# Mutating an antibody Fv against a Klebsiella pneumoniae dehydrogenase

The target was a Klebsiella pneumoniae protein related to short-chain alcohol dehydrogenases.

Target sequence: MTGVDILVNNAGIYGPQDFYATDDATWDNYWQTNVMSGVRLSRGLLPAMVSKGWGRVVFISSESARNIPADMIHYGVTKTAQLSLARGLAKYVAGSGVTVNSVLPGPTISDALPKC

Starting Fv, with heavy (HC) and light (LC) chains each numbered sequentially: VH: EVQLQESGPSLVKPSQTLSLTCSVTGDSDTGSSSSWIRKFPGNKLEYMGYIVDPRNTYYHPSLKSRISITRDTSKNQYYLQLNSVTTEDTATYYCARRTMKYWGQGTSVTVSS VL: DIVLTQSPATLSVTPGDSVSLSCRASQSVKKKLHWYQQKSHESPRLLIKYTTQSLSGIPSRFSGSGSGTDFTLSINSVETEDFGMYFCQQLDKEPWTFGGGTKLEIK

Computed backbone of the complex, before any changes:
């Protein structure tokens, strides 16, 4: 994992499911896939970026992070968590030459994503 | 208060593309599922697919090679495109929101020469 | 694909009768089973979601039960506005398949 200059956290699962039908195992699976994947990669890769003095970390969230879809609450919660994670990490690495940002894609998602 | 209305042609020739629009009013939940369902002659219902925020889709495997579901949130509209239609695509087409909680009126589409 | 078999295909009743409509799945769908009503020239209306959960505005005479592969929609004291088609749908595994329907008609 050494030598990475740009990290794009874009792993995720989605799917409509009623709140009362969403069991704890599903909540855990969404958390592990959508949130913890970015936590683990950032924890593994940020130190080298900071030491180098340059890096870009981007979390691919969604408009669902702000306008939570009523039939995908479990998904929306994980997308909001990604915004919080990005903000916390941005503060943590401020001044190092490394930036951490979120992108909330709309209908033209390819225009919103950095190429890596 | 959520209202859905399908619009588009009622007659399409074989091999053409069927294009339908679902117009939505009264729903601020733009990220929830937008689905298309069709009802064939003989009362058989088929779930065709959905789009959810941001642009994540699911399509029925039998349609996957020729279906596209898209949306334009600025117009509060969702779209179905079904390519290369045959007479077997003759059906009433429904749009539905929030995992079929809200349904449109349906629009009858006939595929014939 | 999960096949849903609805029985009976047609149910002829007098208003005031209580009835049960069956939906059987080819494999477990847990409780992820919806019931719809469709009257002539209308769109489907969601009556019961996730086996037992009534939607707002649905008359209390409609109720759902079951789990796994065996599901029932019950209508206590059928009213004249209840005649029409009833469909079940599973939402456990994509594609989300529908049953073939039960027609509720006046005797």
């Amino acid at each position: 994992m050494t030598g990475v200059d740009i990290l794009v956290n874009n792993a995720g699962i989605y799917g409509p499911q009623d709140f009362y039908a969403t069991d704890d195992a599903t909540w855990d699976n969404y958390w592990q896939t959508n949130v913890m994947s970015g936590v683990r990669l950032s924890r593994g890769l940020l130190p080298a970026m900071v030491s180098k003095g340059w890096g870009r970390v981007v979390f691919i969230s969604s408009e669902s992070a702000r306008n939570i879809p009523a039939d995908m609450i479990h998904y929306g919660v994980t997308k909001t968590a990604q915004l919080s994670l990005a903000r916390g990490l941005a503060k943590y690495v401020a001044g190092s030459g490394v930036t951490v940002n979120s992108v909330l894609p709309g209908p033209t998602i390819s225009d919103a994503l950095p190429k890596c | 208060e959520v209202q859905l209305q399908e619009s588009g042609p009622s007659l399409v020739k074989p091999s053409q593309t069927l294009s339908l629009t679902c117009s939505v009013t009264g729903d601020s939940d733009t990220g929830s599922s937008s689905s298309w369902i069709r009802k064939f002659p003989g009362n058989k219902l088929e779930y065709m697919g959905y789009i959810v925020d941001p642009r994540n889709t699911y399509y029925h495997p039998s349609l996957k090679s020729r279906i596209s579901i898209t949306r334009d949130t600025s117009k509060n509209q969702y779209y179905l495109q079904l390519n290369s239609v045959t007479t077997e695509d003759t059906a009433t087409y429904y749009c539905a929101r929030r995992t079929m909680k809200y349904w449109g009126q349906g629009t009858s589409v006939t595929v014939s020469s | 694909d999960i096949v849903l078999t609805q029985s009976p295909a047609t149910l002829s009743v007098t208003p005031g009768d209580s009835v049960s409509l069956s939906c059987r799945a080819s494999q477990s769908v847990k409780k992820k089973l919806h019931w719809y009503q469709q009257k002539s020239h209308e769109s489907p209306r969601l009556l019961i979601k996730y086996t037992t959960q009534s939607l707002s505005g649905i008359p209390s005479r409609f109720s759902g039960s079951g789990s796994g592969t065996d599901f029932t929609l019950s209508i206590n004291s059928v009213e004249t506005e209840d005649f029409g088609m009833y469909f079940c749908q599973q939402l456990d595994k994509e594609p989300w398949t529908f049953g073939g329907g039960t027609k509720l008609e006046i005797k």

Every structure and outcome below came from computation, and nothing was measured at the bench.

## Step 1: LC p.Tyr50Phe

With LC p.Tyr50Phe, the modelled interface deteriorated sharply. This CDR-L2 tyrosine had hydrogen-bonded to the backbone of target Asp18 and rested against Asp18 and Ala21. Phenylalanine kept the ring without the hydroxyl, and the complex could no longer be placed reliably, suggesting that the hydrogen bond mattered. The starting design remained the template.

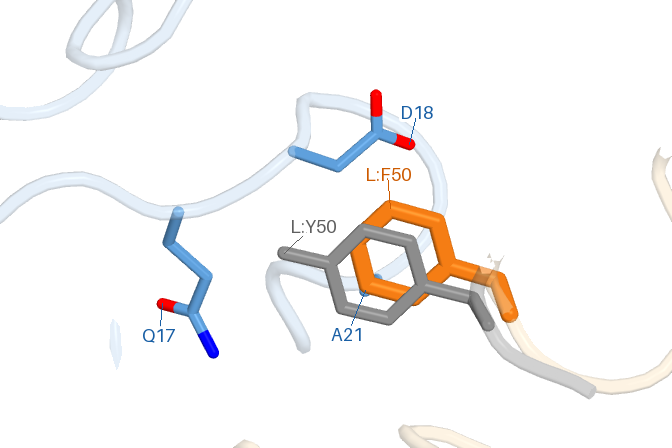
LC p.Tyr50Phe, with the old side chain gray, the new one orange, and target Gln17, Asp18 and Ala21 blue. These views use one predicted model apiece and draw its polar contacts as dashes; a bond that most other predictions lack is treated as absent in the text.

## Step 2: HC p.Asp29Leu/HC p.Tyr50Asp/LC p.Tyr50Trp

The modelled interface deteriorated severely under these mutations, leaving no dependable pose. In the template, HC Asp29 in CDR-H1 touched target Pro69 and bonded to the Ala70 backbone, while HC Tyr50 in CDR-H2 lay against target Pro16. The mutations removed that carboxylate and that ring, along with the LC Tyr50 hydroxyl, so blame could not be assigned.

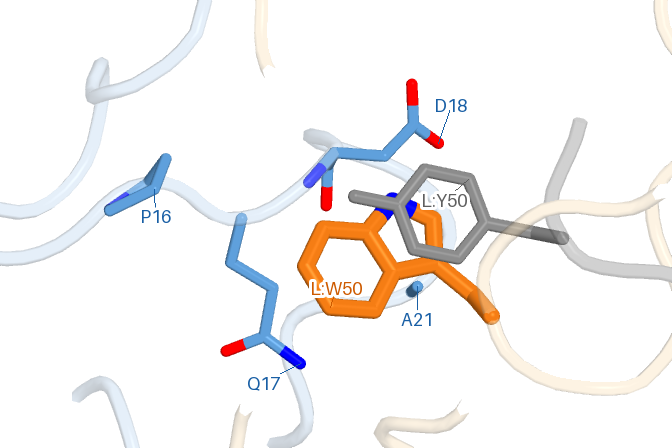
LC p.Tyr50Trp beside target Pro16, Gln17, Asp18 and Ala21.

## Step 3: HC p.Arg55Trp

HC p.Arg55Trp left the modelled interface essentially unchanged. The CDR-H2 arginine had bonded to the backbone of target Pro107 and lain along Pro107, Thr108 and Ile109. Tryptophan retained only the packing against Pro107 and Thr108, while HC Pro54 gained contact with target Ser62. The arginine's bond appeared dispensable, but the mutation was not kept.

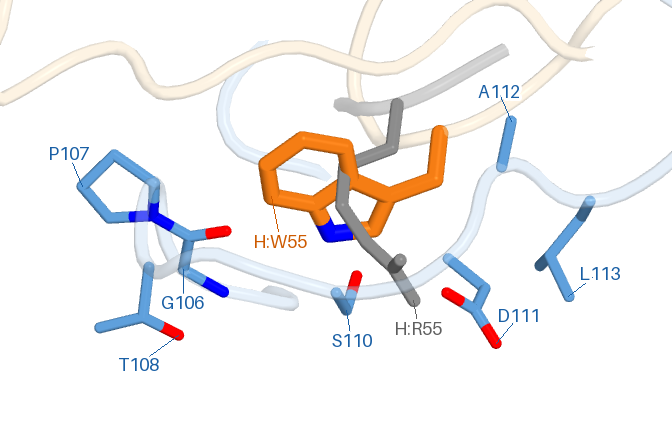
HC p.Arg55Trp near target Gly106, Pro107 and Thr108.

## Step 4: HC p.Tyr50His

After HC p.Tyr50His, the modelled interface deteriorated greatly, and no trustworthy pose emerged. Tyrosine had covered target Pro16, and aromatic faces generally pair well with proline rings. The smaller, more polar histidine probably made a poorer partner.

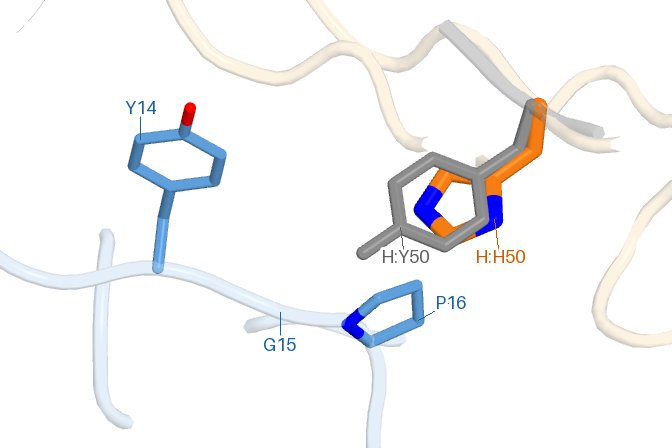
HC p.Tyr50His with target Tyr14, Gly15 and Pro16.

## Step 5: HC p.Gly31Asn

HC p.Gly31Asn improved the modelled interface. The CDR-H1 glycine had only grazed target Ser64, Pro69 and Met72. Asparagine hydrogen-bonded to the backbone of target Asn67 and settled against Pro69, so its short amide plausibly filled an underused space beside an available backbone partner. This design became the template.

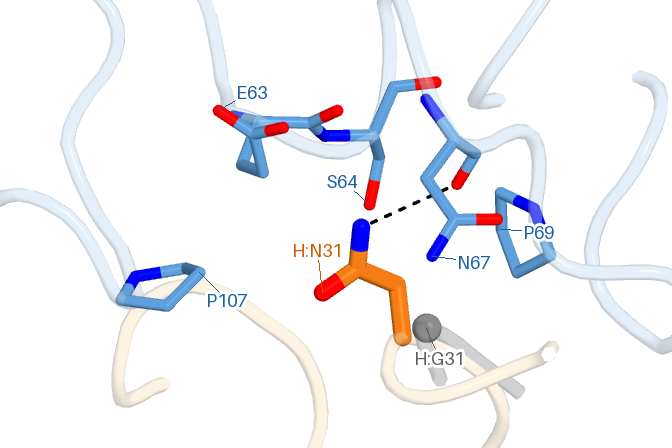
HC p.Gly31Asn among target Ser64, Asn67 and Pro69.

## Step 6: HC p.Thr30Asn/p.Ser33Arg/p.Arg55Leu

Together, these mutations made the modelled interface deteriorate. HC Asn30 preserved threonine's bond to target Asn67. HC Arg33 replaced serine's hydrogen bonds to target Asp71 with a salt bridge, and HC Leu55 met target Pro105, whereas the template's arginine had merely brushed Ile109 and Leu113.

The pose shifted. Despite new contacts with target Ser64 and Met72, HC Asp29 and HC Ser32 lost their bonds to the target Ala70 backbone. Disturbing CDR-H1 may have outweighed the gains, and the template stood.

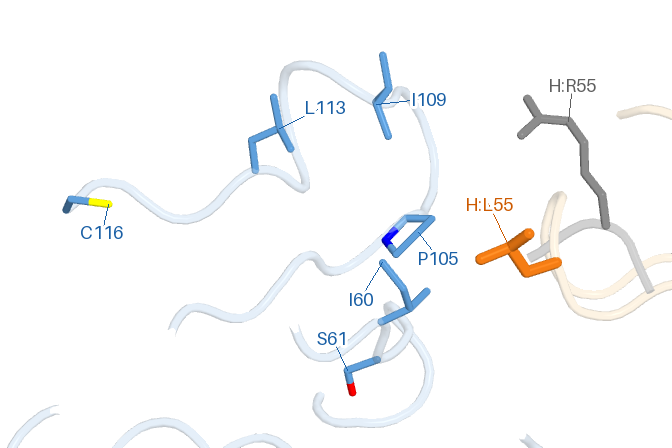
HC p.Arg55Leu near target Pro105, Ile109 and Leu113.

## Step 7: HC p.Asp29Leu/p.Tyr50Met/p.Arg55Phe

The modelled interface deteriorated steeply with this set, and no credible pose remained. HC Arg55 had contributed little contact in the template. Losing the HC Asp29 bond to target Ala70, or the HC Tyr50 ring over target Pro16, therefore seemed a likelier cause, although neither was isolated.

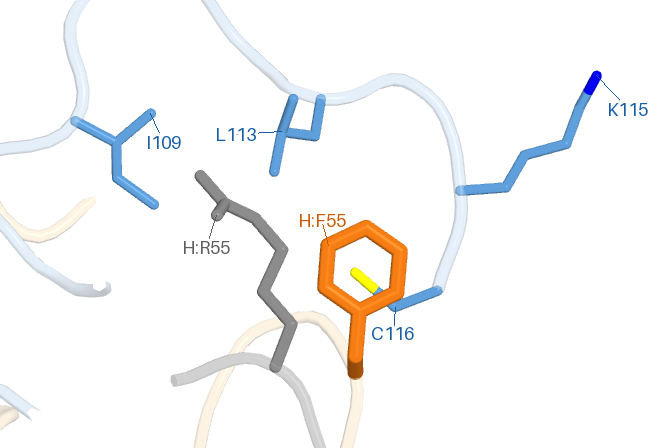
HC p.Arg55Phe laid onto the template's pose, near target Ile109, Leu113, Lys115 and Cys116.

## Step 8: HC p.Ser33Asp/HC p.Thr57Ser/LC p.Tyr50Arg

This combination caused the modelled interface to deteriorate badly, with no reliable placement. In the template, HC Ser33 bonded to target Asp71, the HC Thr57 backbone to target Tyr14, and LC Tyr50 now to the backbone of target Tyr20. Serine could in principle preserve a backbone bond, making the new acid near Asp71 and the lost LC ring stronger suspects.

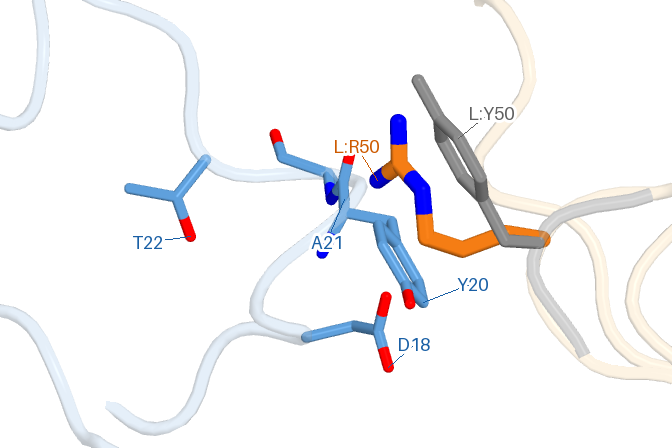
LC p.Tyr50Arg laid onto the template's pose, beside target Asp18, Tyr20, Ala21 and Thr22.

## Step 9: LC p.Lys32Tyr

With LC p.Lys32Tyr in CDR-L1, the modelled interface deteriorated. Tyrosine kept lysine's contact with target Ala21 and added a bond to its backbone. Elsewhere, however, HC Ser32 lost its bond to the backbone of target Asp71, and the HC Thr99 backbone let go of Asp71 too. The local gain apparently came at the expense of more valuable contacts.

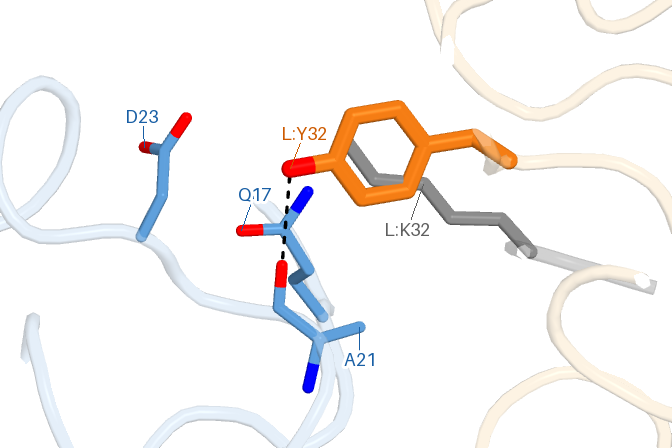
LC p.Lys32Tyr with target Gln17, Ala21 and Asp23.

## Step 10: HC p.Asn31Tyr/HC p.Val52Ile/LC p.Lys32Thr

The modelled interface deteriorated when these were combined. HC Tyr31 leaned on target Glu63, Asn67 and Pro107 but lacked asparagine's bond to the Asn67 backbone. HC Ile52 kept valine's contacts with target Tyr14 and Met72 while losing Pro16, and LC Thr32 scarcely reached target Ala21. Bonds from HC Thr30 to target Asn67 and HC Ser32 to the target Asp71 backbone also disappeared. New contacts elsewhere seemingly did not compensate.

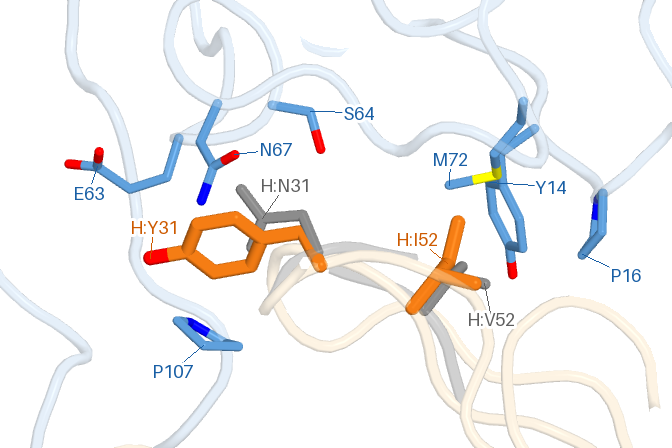
HC p.Asn31Tyr/p.Val52Ile among target Tyr14, Pro16, Glu63, Asn67, Met72 and Pro107.

## Step 11: HC p.Ser28Thr/p.Asp29Trp/p.Arg98Ser

Under these mutations the modelled interface deteriorated drastically, and the pose became uncertain. HC Ser28 had only skimmed target Asn67, as HC Arg98 in CDR-H3 had target Ala70 and Asp71. Replacing the hydrogen-bonded HC Asp29 with bulky tryptophan was a plausible cause, though the other mutations could have altered loop shape.

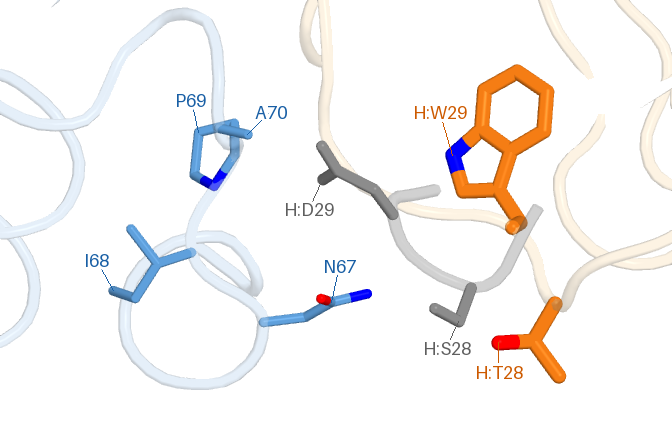
HC p.Ser28Thr/p.Asp29Trp laid onto the template's pose, beside target Asn67, Ile68, Pro69 and Ala70.

## Step 12: HC p.Ser33Asp

HC p.Ser33Asp alone made the modelled interface deteriorate sharply. Serine had touched target Pro16 and engaged Asp71 through both backbone and hydroxyl. Aspartate yielded no convincing pose, probably because it replaced a hydrogen-bond donor with a negative charge facing another. This mutation could have sufficed to explain step 8.

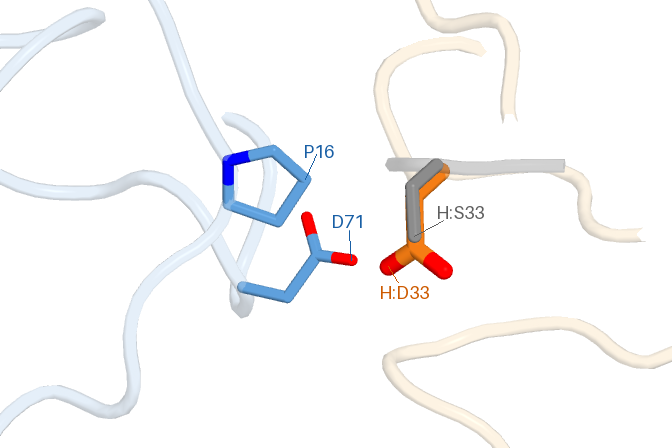
HC p.Ser33Asp laid onto the template's pose, with target Pro16 and Asp71.

## Step 13: HC p.Thr99Leu

The modelled interface improved with HC p.Thr99Leu. The CDR-H3 threonine had bonded to target Asp71 through backbone and side chain. Leucine kept the backbone bond and nestled against target Pro16, Gln17, Asp18 and Asp71. Broader packing apparently repaid the loss of the hydroxyl, and the mutation joined HC Asn31 in the template.

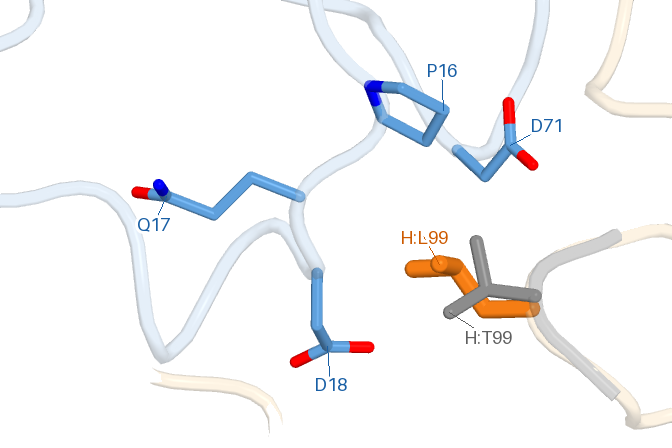
HC p.Thr99Leu among target Pro16, Gln17, Asp18 and Asp71.

## Step 14: HC p.Asn31Gly

On the reversion HC p.Asn31Gly, the modelled interface deteriorated greatly. Asparagine's contacts with target Asn67 and Pro69 gave way to a backbone-to-backbone bond with Ala70. The pose moved, and although some new contacts formed, HC Asp29 and HC Ser32 lost their bonds to the target backbone around Ala70. Asparagine thus seemed to help hold CDR-H1 in register, and it was retained.

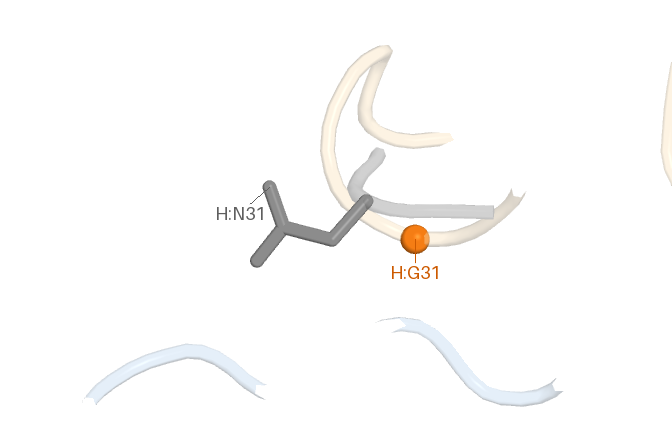
HC p.Asn31Gly, with the old binder laid onto the new pose and no target residue near enough to draw.

## Step 15: HC p.Pro54Met/HC p.Asn56Lys/LC p.Tyr50His

These mutations improved the modelled interface. HC Met54 lay against target Gly106 and Pro107, where proline had met Pro105 and Gly106. HC Lys56 kept asparagine's contact with target Tyr14 and also reached Tyr75, its long chain being suited to lying along aromatic rings. HC Asp53 exchanged a bond to the target Ser64 backbone for one to Tyr75.

LC His50 preserved the bond to the target Tyr20 backbone and the packing against Tyr20 and Ala21. Unlike the phenylalanine of step 1, histidine offered a ring with a hydrogen-bond donor. All three mutations entered the template, though none could be credited separately.

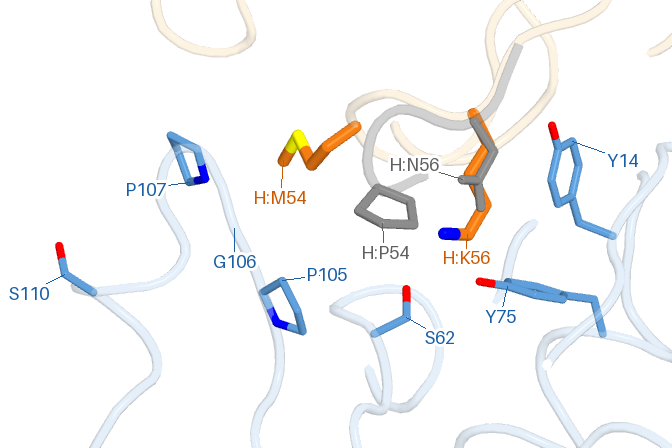
HC p.Pro54Met/p.Asn56Lys near target Tyr14, Tyr75, Pro105, Gly106 and Pro107.

## Step 16: HC p.Tyr50Arg/p.Thr57Ile/p.Leu99Val

With this set the modelled interface deteriorated severely, leaving the pose unresolved. HC Tyr50 and HC Leu99 had both contacted target Pro16, and the HC Thr57 backbone had bonded to target Tyr14. Removing the aromatic ring and shortening the leucine may have stripped packing from Pro16, but the effects were not separated.

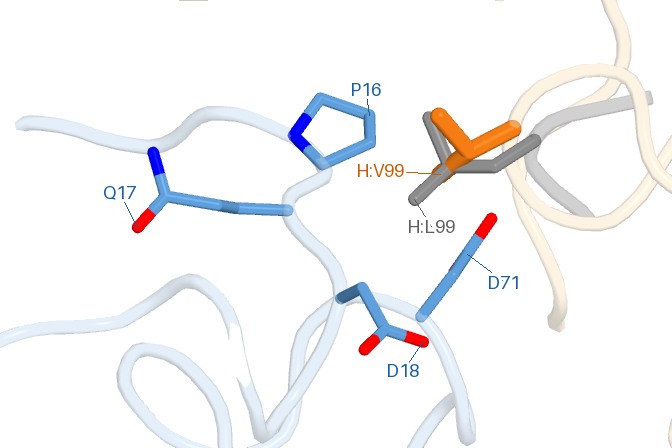
HC p.Leu99Val beside target Pro16, Gln17, Asp18 and Asp71.

## Step 17: HC p.Asp53Lys

HC p.Asp53Lys made the modelled interface deteriorate steeply. The CDR-H2 aspartate had bonded to target Ser62, Ser64 and Tyr75, and lysine kept only Ser62 and Tyr75. HC Met54 and HC Arg55 also lost contact with target Gly106, as did HC Lys56 with target Tyr75. A long, positive side chain probably fitted this hydroxyl cluster poorly and unsettled its neighbours.

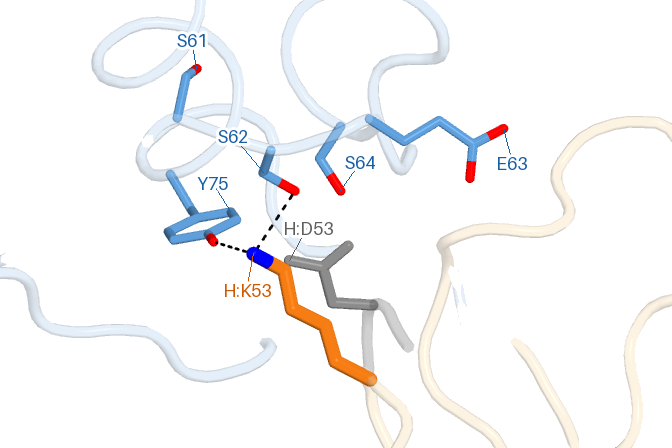
HC p.Asp53Lys among target Ser62, Glu63, Ser64 and Tyr75.

## The final design and the target's preferences

The template from step 15 was the best overall, with a modelled interface greatly improved over the start. It carried HC p.Gly31Asn/p.Pro54Met/p.Asn56Lys/p.Thr99Leu and LC p.Tyr50His.

Final sequence: VH: EVQLQESGPSLVKPSQTLSLTCSVTGDSDTNSSSSWIRKFPGNKLEYMGYIVDMRKTYYHPSLKSRISITRDTSKNQYYLQLNSVTTEDTATYYCARRLMKYWGQGTSVTVSS VL: DIVLTQSPATLSVTPGDSVSLSCRASQSVKKKLHWYQQKSHESPRLLIKHTTQSLSGIPSRFSGSGSGTDFTLSINSVETEDFGMYFCQQLDKEPWTFGGGTKLEIK

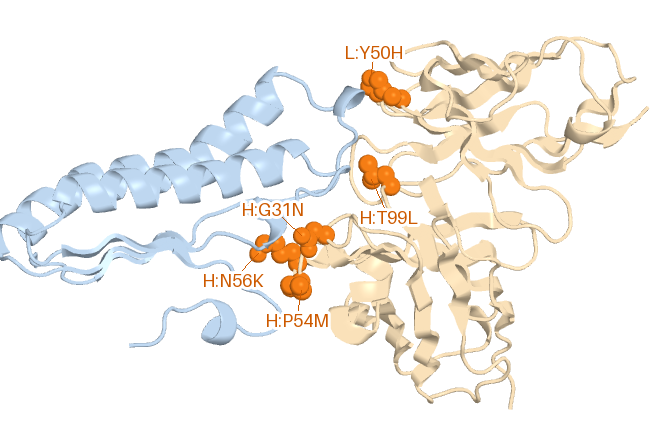
The whole final complex, with the target pale blue, the binder pale orange and side chains differing from the start as orange spheres.

The predictions favored compact polar side chains from HC Asp29 through HC Ser33, bonding to the target loop from Asn67 to Asp71, with the clearest evidence for HC Asn31 and HC Ser33. Around target Pro16, they favored aromatic HC Tyr50 and aliphatic HC Leu99. A short acid at HC position 53 suited the target's Ser62, Ser64 and Tyr75, and a hydrogen-bonding ring, tyrosine or histidine, suited LC position 50. HC Met54 and HC Lys56 were supported only as part of a combination, while HC position 55 tolerated tryptophan.

The predictions disfavored an acid at HC position 33, lysine at HC 53, glycine at HC 31, histidine at HC 50 and phenylalanine at LC 50. They also argued against bulkier residues that gained local contacts while loosening the bonds around target Ala70 and Asp71.